# Fitting a minibinder to FdhD, side chain by side chain

An exposed strand offers a binder backbone hydrogen bonds, but the side chains around it can make conflicting demands: oily groups favor burial, while charged ones need water or a partner. This site on the formate dehydrogenase family accessory protein FdhD, from Clostridia, presented both kinds to a 63-residue minibinder. All structures and binding effects here were computed, and none was measured.

Target sequence: MGRDGICRTEQEQVLCELHMKVQVSHAYSFSVVCIPEYLPELILGRLLTSGLISSADDVEEIRIDSSLKTADAILKEPLPAVNAPEPPAPIPWSPSQIFSLADRFSGGMPLHSQTFATHSCFLAREDRLLFQCEDIGRHNAVDKAVGYALRRGIPLGSCILYSSGRAPADMVLKAIRAGIPVFASKASPTAEAISLARQYHLTLICAARRDRMKLFAGAPWTSHP

Starting binder: MSRWVTTALEIDRNGNVRLTKHPFPGGEPSPTAVIARVILNDESGSEEQRQRVAEQYLESVER

A model of the two together, with the target as the first chain:
């Protein structure tokens, strides 16, 4: 097992995966299959993107036991009903910001370049890339980016998220629940994803490649300095 | 079974804006599959005109 998210054999490099079970306040559990990096971020982000918390302050503690492949997330209050999604407030955005993220993805990601088995997620705010990661699952990569922002006090409501993976309704819902007003994907959305983005006024951009992108919902760009 | 499409506003790196069709694979039509047909690709021009096209498109698909 390699230290860099790559498991090595004598003949080829393959991804190293972790099967982890997460308990939430002894009342809810989920399992994840992921690259074993950014685990606190993955768990924290998943709590927000699933509607189980509203902010990082709702979480008392996250304990990870690598040897048992388990984690415990303890919430400060008893587990409430899943939070209803709310429309994110729109932010200024520009096509050049989306093209910059597509350029970065096209320049190659470390694990994807070696294995072709990962999805990437980029988190940007203003004209700065704040975080990038890879995972086996596209949902995990998004959750890691969300959790990274939560742990650093970065306001998700001012961020742009770019994912390399397909954008079905549950991916769009994650962005909405995280309060991220601009979600871009290199790949295609589903009809249900488009409908959901229009319902919640999420800026949804898909087929976001270096040369073109498609806008389906949300706010128009402002593209002024 | 009829095929339904929606629209997307395609933006290229040169700033050109055009309305494109995005088909839904299989199944019954959905309310979001209704095409707003008031925007034409060849109407893009200045940046202000392109932003206005985007506003009109987004308003048409969210009404």
């Amino acid at each position: 097992m390699g230290r860099d998210g790559i498991c090595r054999t004598e003949q080829e490099q393959v991804l190293c995966e972790l099967h982890m079970k997460v308990q939430v306040s002894h009342a809810y559990s989920f399992s994840v299959v992921c690259i074993p990096e950014y685990l606190p971020e993955l768990i924290l982000g998943r709590l927000l993107t699933s509607g189980l918390i509203s902010s990082a302050d709702d979480v008392e503690e996250i304990r990870i036991d690598s040897s048992l492949k388990t984690a415990d997330a303890i919430l400060k209050e008893p587990l409430p009903a899943v939070n209803a999604p709310e429309p994110p407030a729109p932010i200024p955005w520009s096509p050049s910001q989306i093209f910059s993220l597509a350029d970065r993805f096209s320049g190659g990601m470390p694990l994807h370049s070696q294995t072709f088995a990962t999805h990437s997620c980029f988190l940007a705010r203003e004209d700065r890339l704040l975080f990038q990661c890879e995972d086996i699952g596209r949902h995990n990569a998004v959750d890691k980016a969300v959790g990274y922002a939560l742990r650093r006090g970065i306001p998700l409501g001012s961020c742009i998220l770019y994912s390399s993976g397909r954008a079905p309704a549950d991916m769009v819902l994650k962005a909405i629940r995280a309060g991220i007003p601009v979600f871009a994907s290199k790949a295609s959305p589903t009809a249900e994803a488009i409908s959901l983005a229009r319902q919640y006024h999420l800026t949804l951009i898909c087929a976001a490649r270096r040369d073109r992108m498609k806008l389906f919902a949300g706010a128009p760009w402002t593209s002024h300095p | 079974m009829s095929r339904w499409v929606t629209t997307a506003l395609e933006i290229d790196r040169n700033g050109n804006v055009r309305l494109t069709k995005h088909p839904f694979p299989g199944g019954e039509p959905s309310p979001t599959a209704v095409i707003a047909r008031v925007i034409l690709n060849d109407e893009s021009g200045s940046e202000e005109q392109r932003q206005r096209v985007a506003e009109q498109y987004l308003e048409s698909v969210e009404r």

In the starting model, the binder's first strand paired with the target backbone at M213 and L215, and its second helix lay against target P220 and W221. A script chose the mutations. Each mutant was compared with the baseline, the best design up to that point.

## I11->V

I11->V was predicted to improve binding. In the first strand, valine kept isoleucine's contacts with target P95, M213 and W221, along with the backbone hydrogen bond to M213. Being one carbon smaller, it may have settled more easily into this hydrophobic patch. The mutant became the baseline.

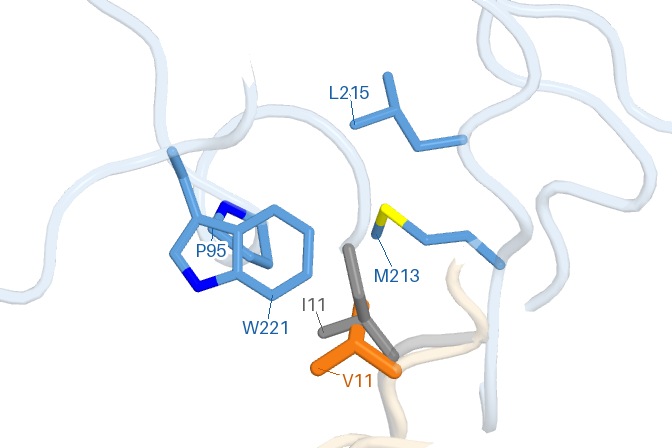
I11->V beside target P95, M213, L215 and W221, with the old side chain gray, the new one orange and target residues blue. These views use one predicted model apiece and draw its polar contacts as dashes; some don't hold up in repeat predictions, and the text doesn't count them.

## Y57->F

Predicted affinity was much lower with Y57->F. The tyrosine, in the second helix, had rested on target P85. Without its hydroxyl, the binder shifted and the ring met target L215, F216 and P220, while binder W4 left target I194 and S195. Tyrosine stayed.

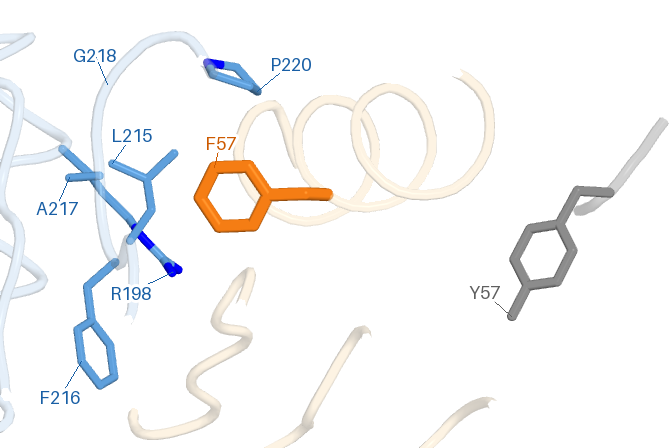
Y57->F, with the old binder laid onto the new pose, near target L215, F216 and P220.

## S44->D, G45->L and V53->R

Together, S44->D, G45->L and V53->R increased predicted affinity. In a binder loop, D44 gave up serine's contact with target Y28, kept F30 and formed a salt bridge with R46. Its neighbor L45 lost glycine's backbone hydrogen bond to target S29, and helix position 53 still touched target V82. The new charge pair may have helped, but no mutation was tested alone. All three were carried forward.

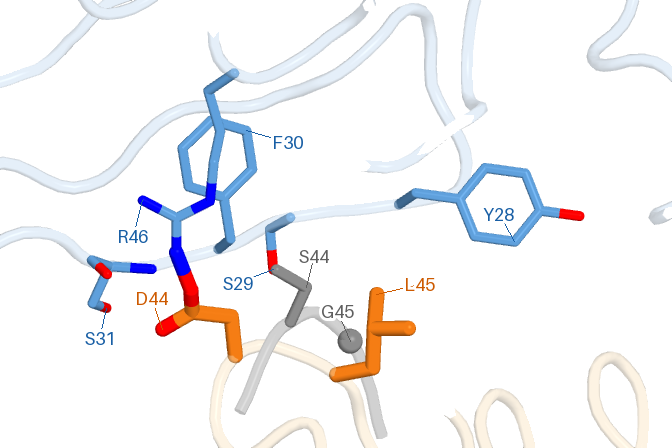
S44->D and G45->L with target Y28, S29, F30 and R46.

## D12->A and F24->D

The pair D12->A and F24->D was predicted to impair binding severely and was discarded. Alanine only grazed target R212, where D12 had rested. In the second strand, F24 had covered target T190, A191 and I194, whereas aspartate found no lasting contact. A charge probably suited this largely nonpolar patch poorly.

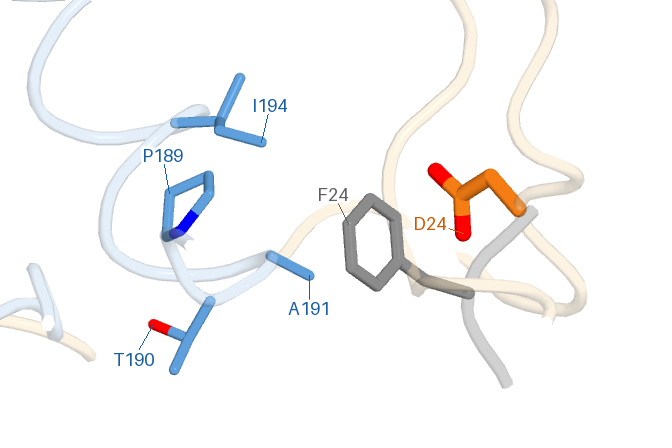
F24->D with target P189, T190, A191 and I194.

## L9->V, R53->W and S60->L

A mutant carrying L9->V, R53->W and S60->L was predicted to bind worse. V9 preserved the strand pairing but lost side-chain packing against target L215, and L60 could not replace serine's hydrogen bond to the target's A84 backbone. W53 added contacts with target Y28 and L52, apparently too little to compensate. None was kept.

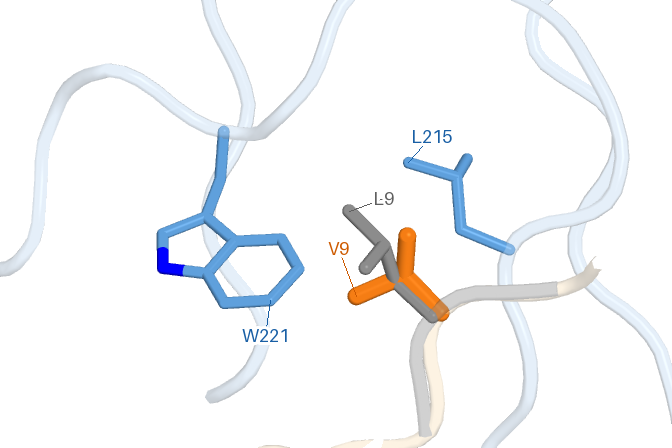
L9->V with target L215 and W221.

## T7->D

T7->D left predicted affinity about the same, so threonine remained. This first-strand position hydrogen-bonded to target R198 through its backbone, which either residue could supply.

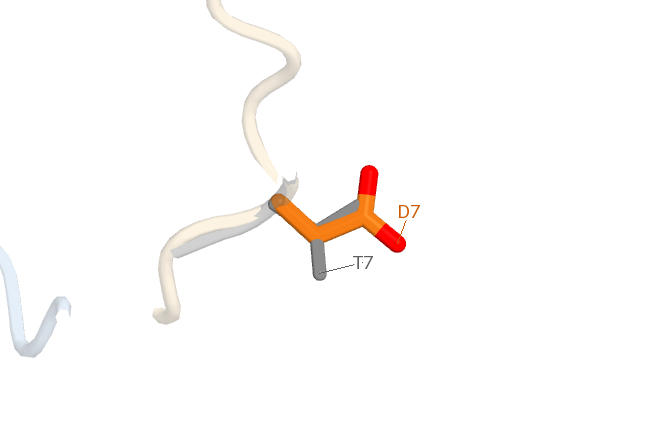
T7->D, with no target residue close enough to draw.

## Y57->F

On the current baseline, the predicted effect of Y57->F was neutral. The ring kept target A84 and lost V82. The contrast with the earlier attempt suggested that the intervening mutations had made the hydroxyl dispensable. The baseline was unchanged.

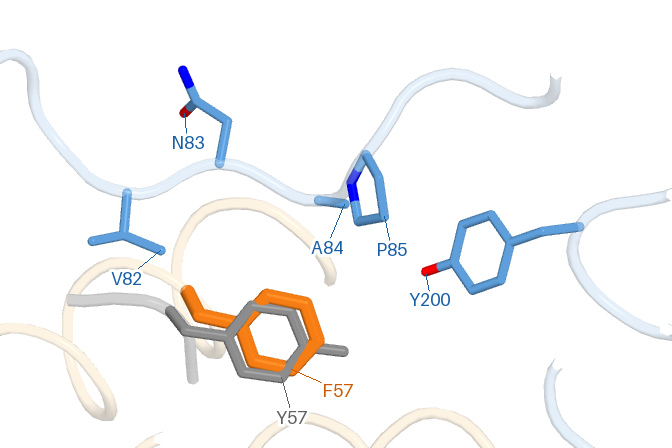
Y57->F with target V82, N83, A84, P85 and Y200.

## R13->K and R37->F

Predicted affinity decreased sharply with R13->K and R37->F. In the loop after the first strand, R13 had touched target F99, formed a salt bridge with D103 and hydrogen-bonded to the R210 backbone. Lysine, despite its matching charge, held only target D211. In the first helix, F37 lost arginine's faint contact with target E192. Both mutations were dropped.

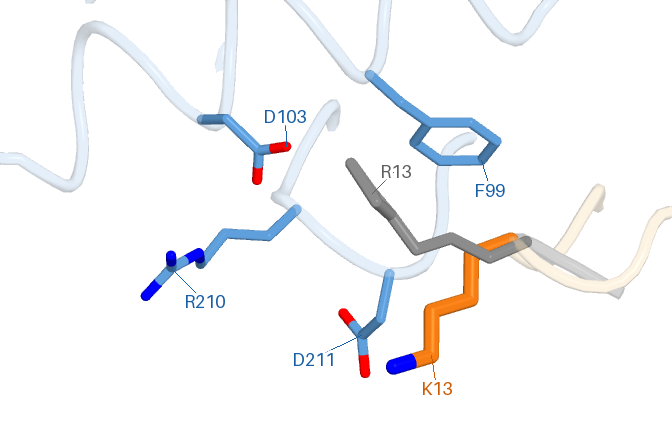
R13->K with target F99, D103, R210 and D211.

## E10->D, E28->A and I35->D

Combining E10->D, E28->A and I35->D had a strongly negative predicted effect. The shorter D10 retained its salt bridge to target R212, and loop residue E28 had little contact to lose. The largest visible change was in the first helix, where I35 had nestled among target P85, L173, L196 and Y200. Aspartate engaged none of these hydrophobic residues, a plausible cause. The baseline stood.

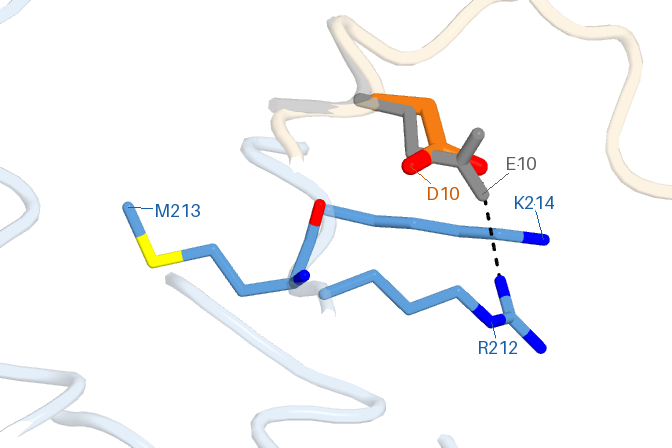
E10->D with target R212, M213 and K214.

## R13->L and E28->M

With R13->L and E28->M, predicted affinity hardly moved, and neither was adopted. L13 lost the salt bridge to target D103 but kept the F99 contact and the D211 backbone bond. M28, like glutamate, only brushed target S195. The salt bridge therefore seemed dispensable, and the lysine mutant may have suffered from uncovering target F99 or from its accompanying mutation.

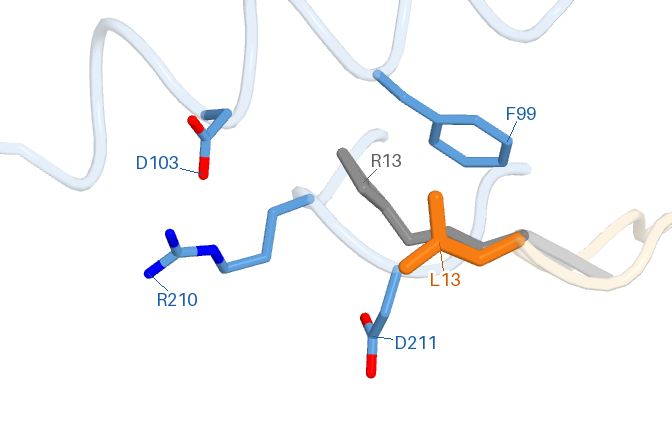
R13->L with target F99, D103, R210 and D211.

## S60->T

S60->T was predicted to bind about as well as the baseline. In the second helix, threonine stayed against target N83 but lost the hydrogen bond to the A84 backbone, suggesting that this bond contributed little. Serine was retained.

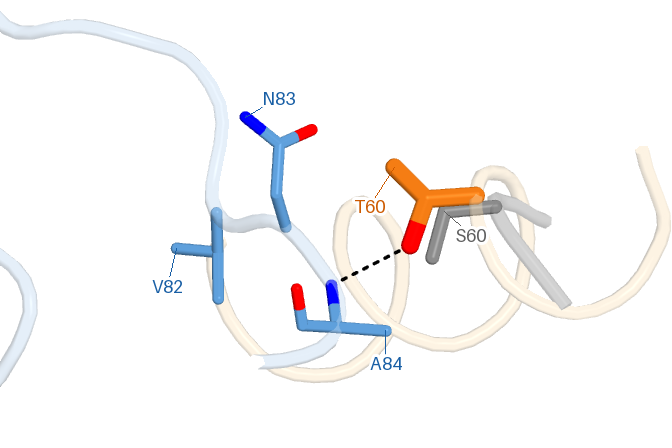
S60->T with target V82, N83 and A84.

## V5->P, V34->I and D44->I

The mutant with V5->P, V34->I and D44->I was predicted to bind far worse and was set aside. I44 traded the salt bridge with target R46 for contact with L52, while position 34 stayed on target E192. Position 5 had no stable target contact either way, but proline lacks a backbone NH and may have disturbed the binder's first strand.

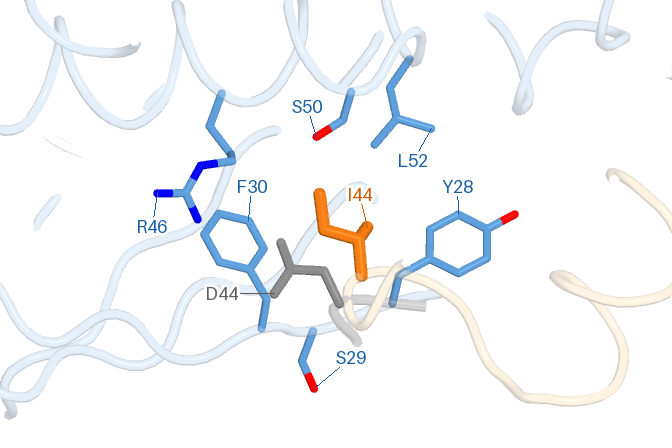
D44->I, with the old binder laid onto the new pose, near target F30, R46 and L52.

## Y57->W

Y57->W made no appreciable difference to predicted affinity. The larger ring kept target A84 and exchanged V82 for P85, which binder I35 stopped touching. Extra bulk seemed merely to redistribute the packing, and it was not kept.

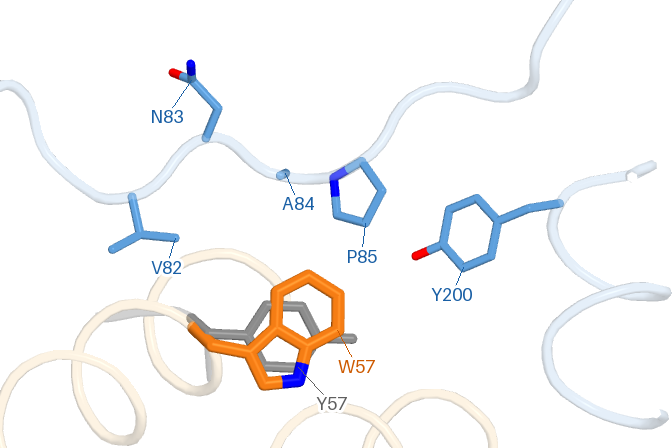
Y57->W with target V82, N83, A84, P85 and Y200.

## F24->M, I35->L and R53->K

Predicted affinity was lower after F24->M, I35->L and R53->K. Of their predecessors' target contacts, M24 retained only A191 and L35 only L173. K53 left target V82 to hydrogen-bond with the backbone of S50 and G51. The thinner packing suggested that shape mattered as well as hydrophobicity. The baseline held.

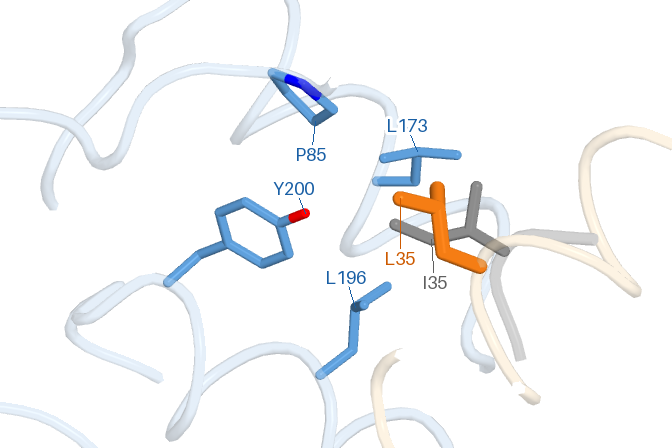
I35->L with target P85, L173, L196 and Y200.

## A8->L, V11->I and S60->A

A8->L, V11->I and S60->A were together predicted to impair binding greatly, and none was retained. L8 reached target K214 as well as F216, while binder H22 lost its contact with that lysine, possibly through crowding. I11 reversed an earlier favorable mutation without changing partners, and A60 only skimmed the target loop that serine had held.

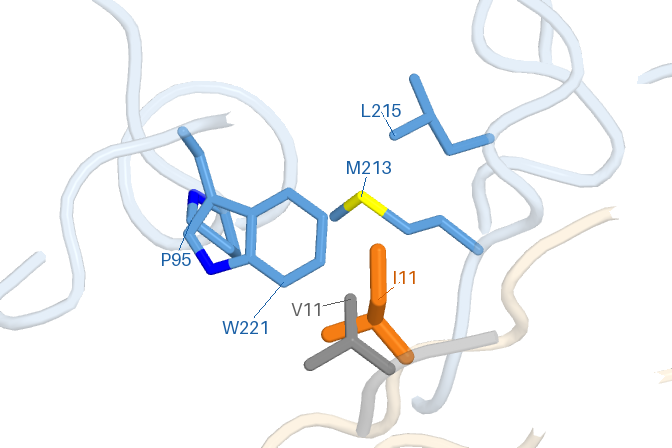
V11->I with target P95, M213, L215 and W221.

## V38->M and Y57->F

The predicted effect of V38->M with Y57->F was positive. In the first helix, M38 kept target A169 and D170 but lost L173. F57 kept target V82 and A84 and gained a backbone hydrogen bond with V82. Since Y57->F alone had been neutral on this baseline, methionine or the combination was probably responsible, though methionine's own contacts did not explain why. This mutant became the baseline.

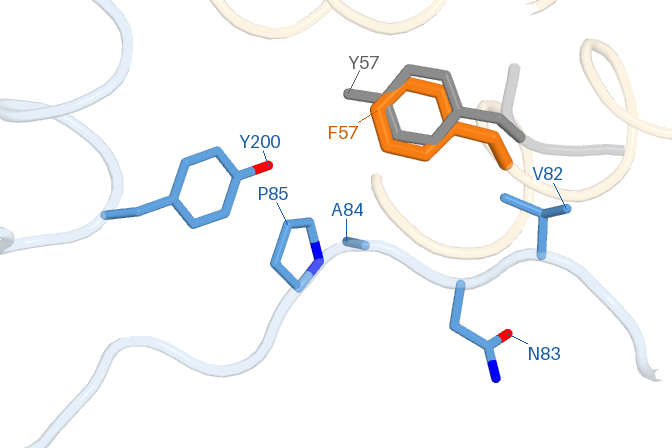
Y57->F with target V82, N83, A84, P85 and Y200.

## D44->S, R53->I and Q56->A

Introducing D44->S, R53->I and Q56->A decreased predicted affinity. D44 had by now lain along target Y28, S29 and F30, a stretch that serine scarcely reached. In the second helix, I53 and A56 lost hydrogen bonds to the target backbone at P80 and V82, respectively, which their nonpolar side chains could not make. The mutations were dropped.

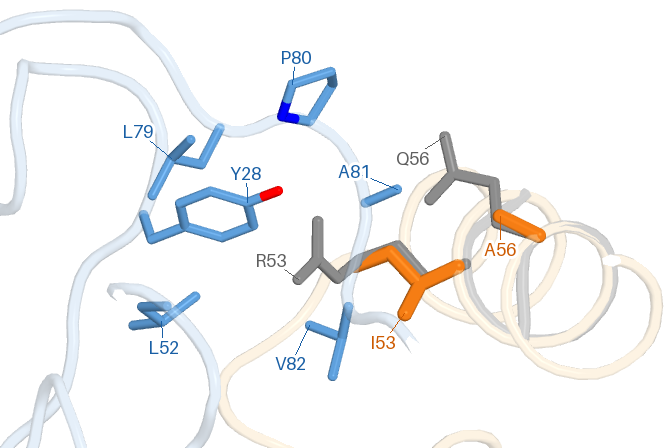
R53->I and Q56->A with target Y28, L79, P80, A81 and V82.

## F24->D and V61->E

Predicted affinity was far lower with F24->D and V61->E, so the baseline remained. Aspartate again surrendered the ring's packing, and binder W4 also lost target A191 and I194. In the second helix, E61 gained a hydrogen bond to target Y200, which apparently could not offset those losses.

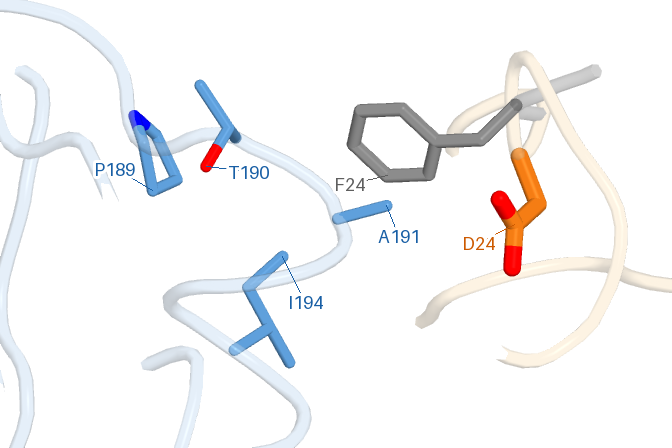
F24->D with target P189, T190, A191 and I194.

## The final design and what FdhD asks of a binder

The best design carried I11->V, V38->M, S44->D, G45->L, V53->R and Y57->F, and was predicted to bind far better than the starting binder.

Final sequence: MSRWVTTALEVDRNGNVRLTKHPFPGGEPSPTAVIARMILNDEDLSEEQRQRRAEQFLESVER

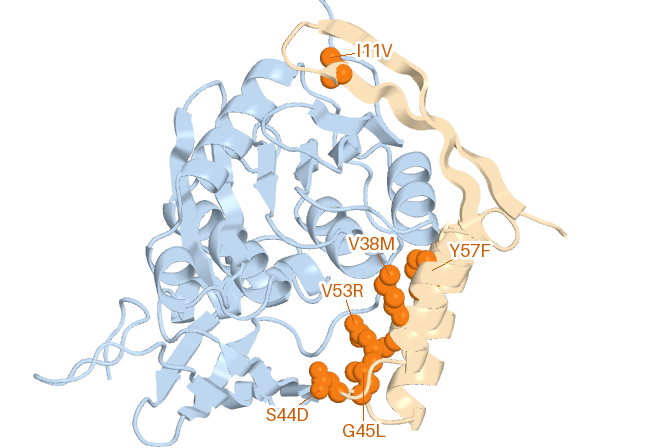
The final complex, with the target pale blue, the binder pale orange and side chains that differ from the start as orange spheres.

The predictions favored a binder strand paired with target M213 and L215, with valine preferred to isoleucine at position 11. At binder position 13, arginine or leucine could cover target F99. Two hydrophobic anchors also appeared to carry the interface: F24 against target A191 and I194, and I35 among target P85, L173, L196 and Y200.

Elsewhere on the binder, the favored combination had aspartate at 44, methionine at 38 with phenylalanine at 57, and the hydrogen-bond donors R53 and Q56 facing the target backbone. Positions 7 and 60 each tolerated a small polar replacement, while the response at 57 depended on the rest of the sequence.

The predictions argued against aspartate at either hydrophobic anchor and, less directly, against reshaping those anchors or putting proline at 5 or extra bulk at 8. These changes all came with other mutations, so their individual costs remained inferences.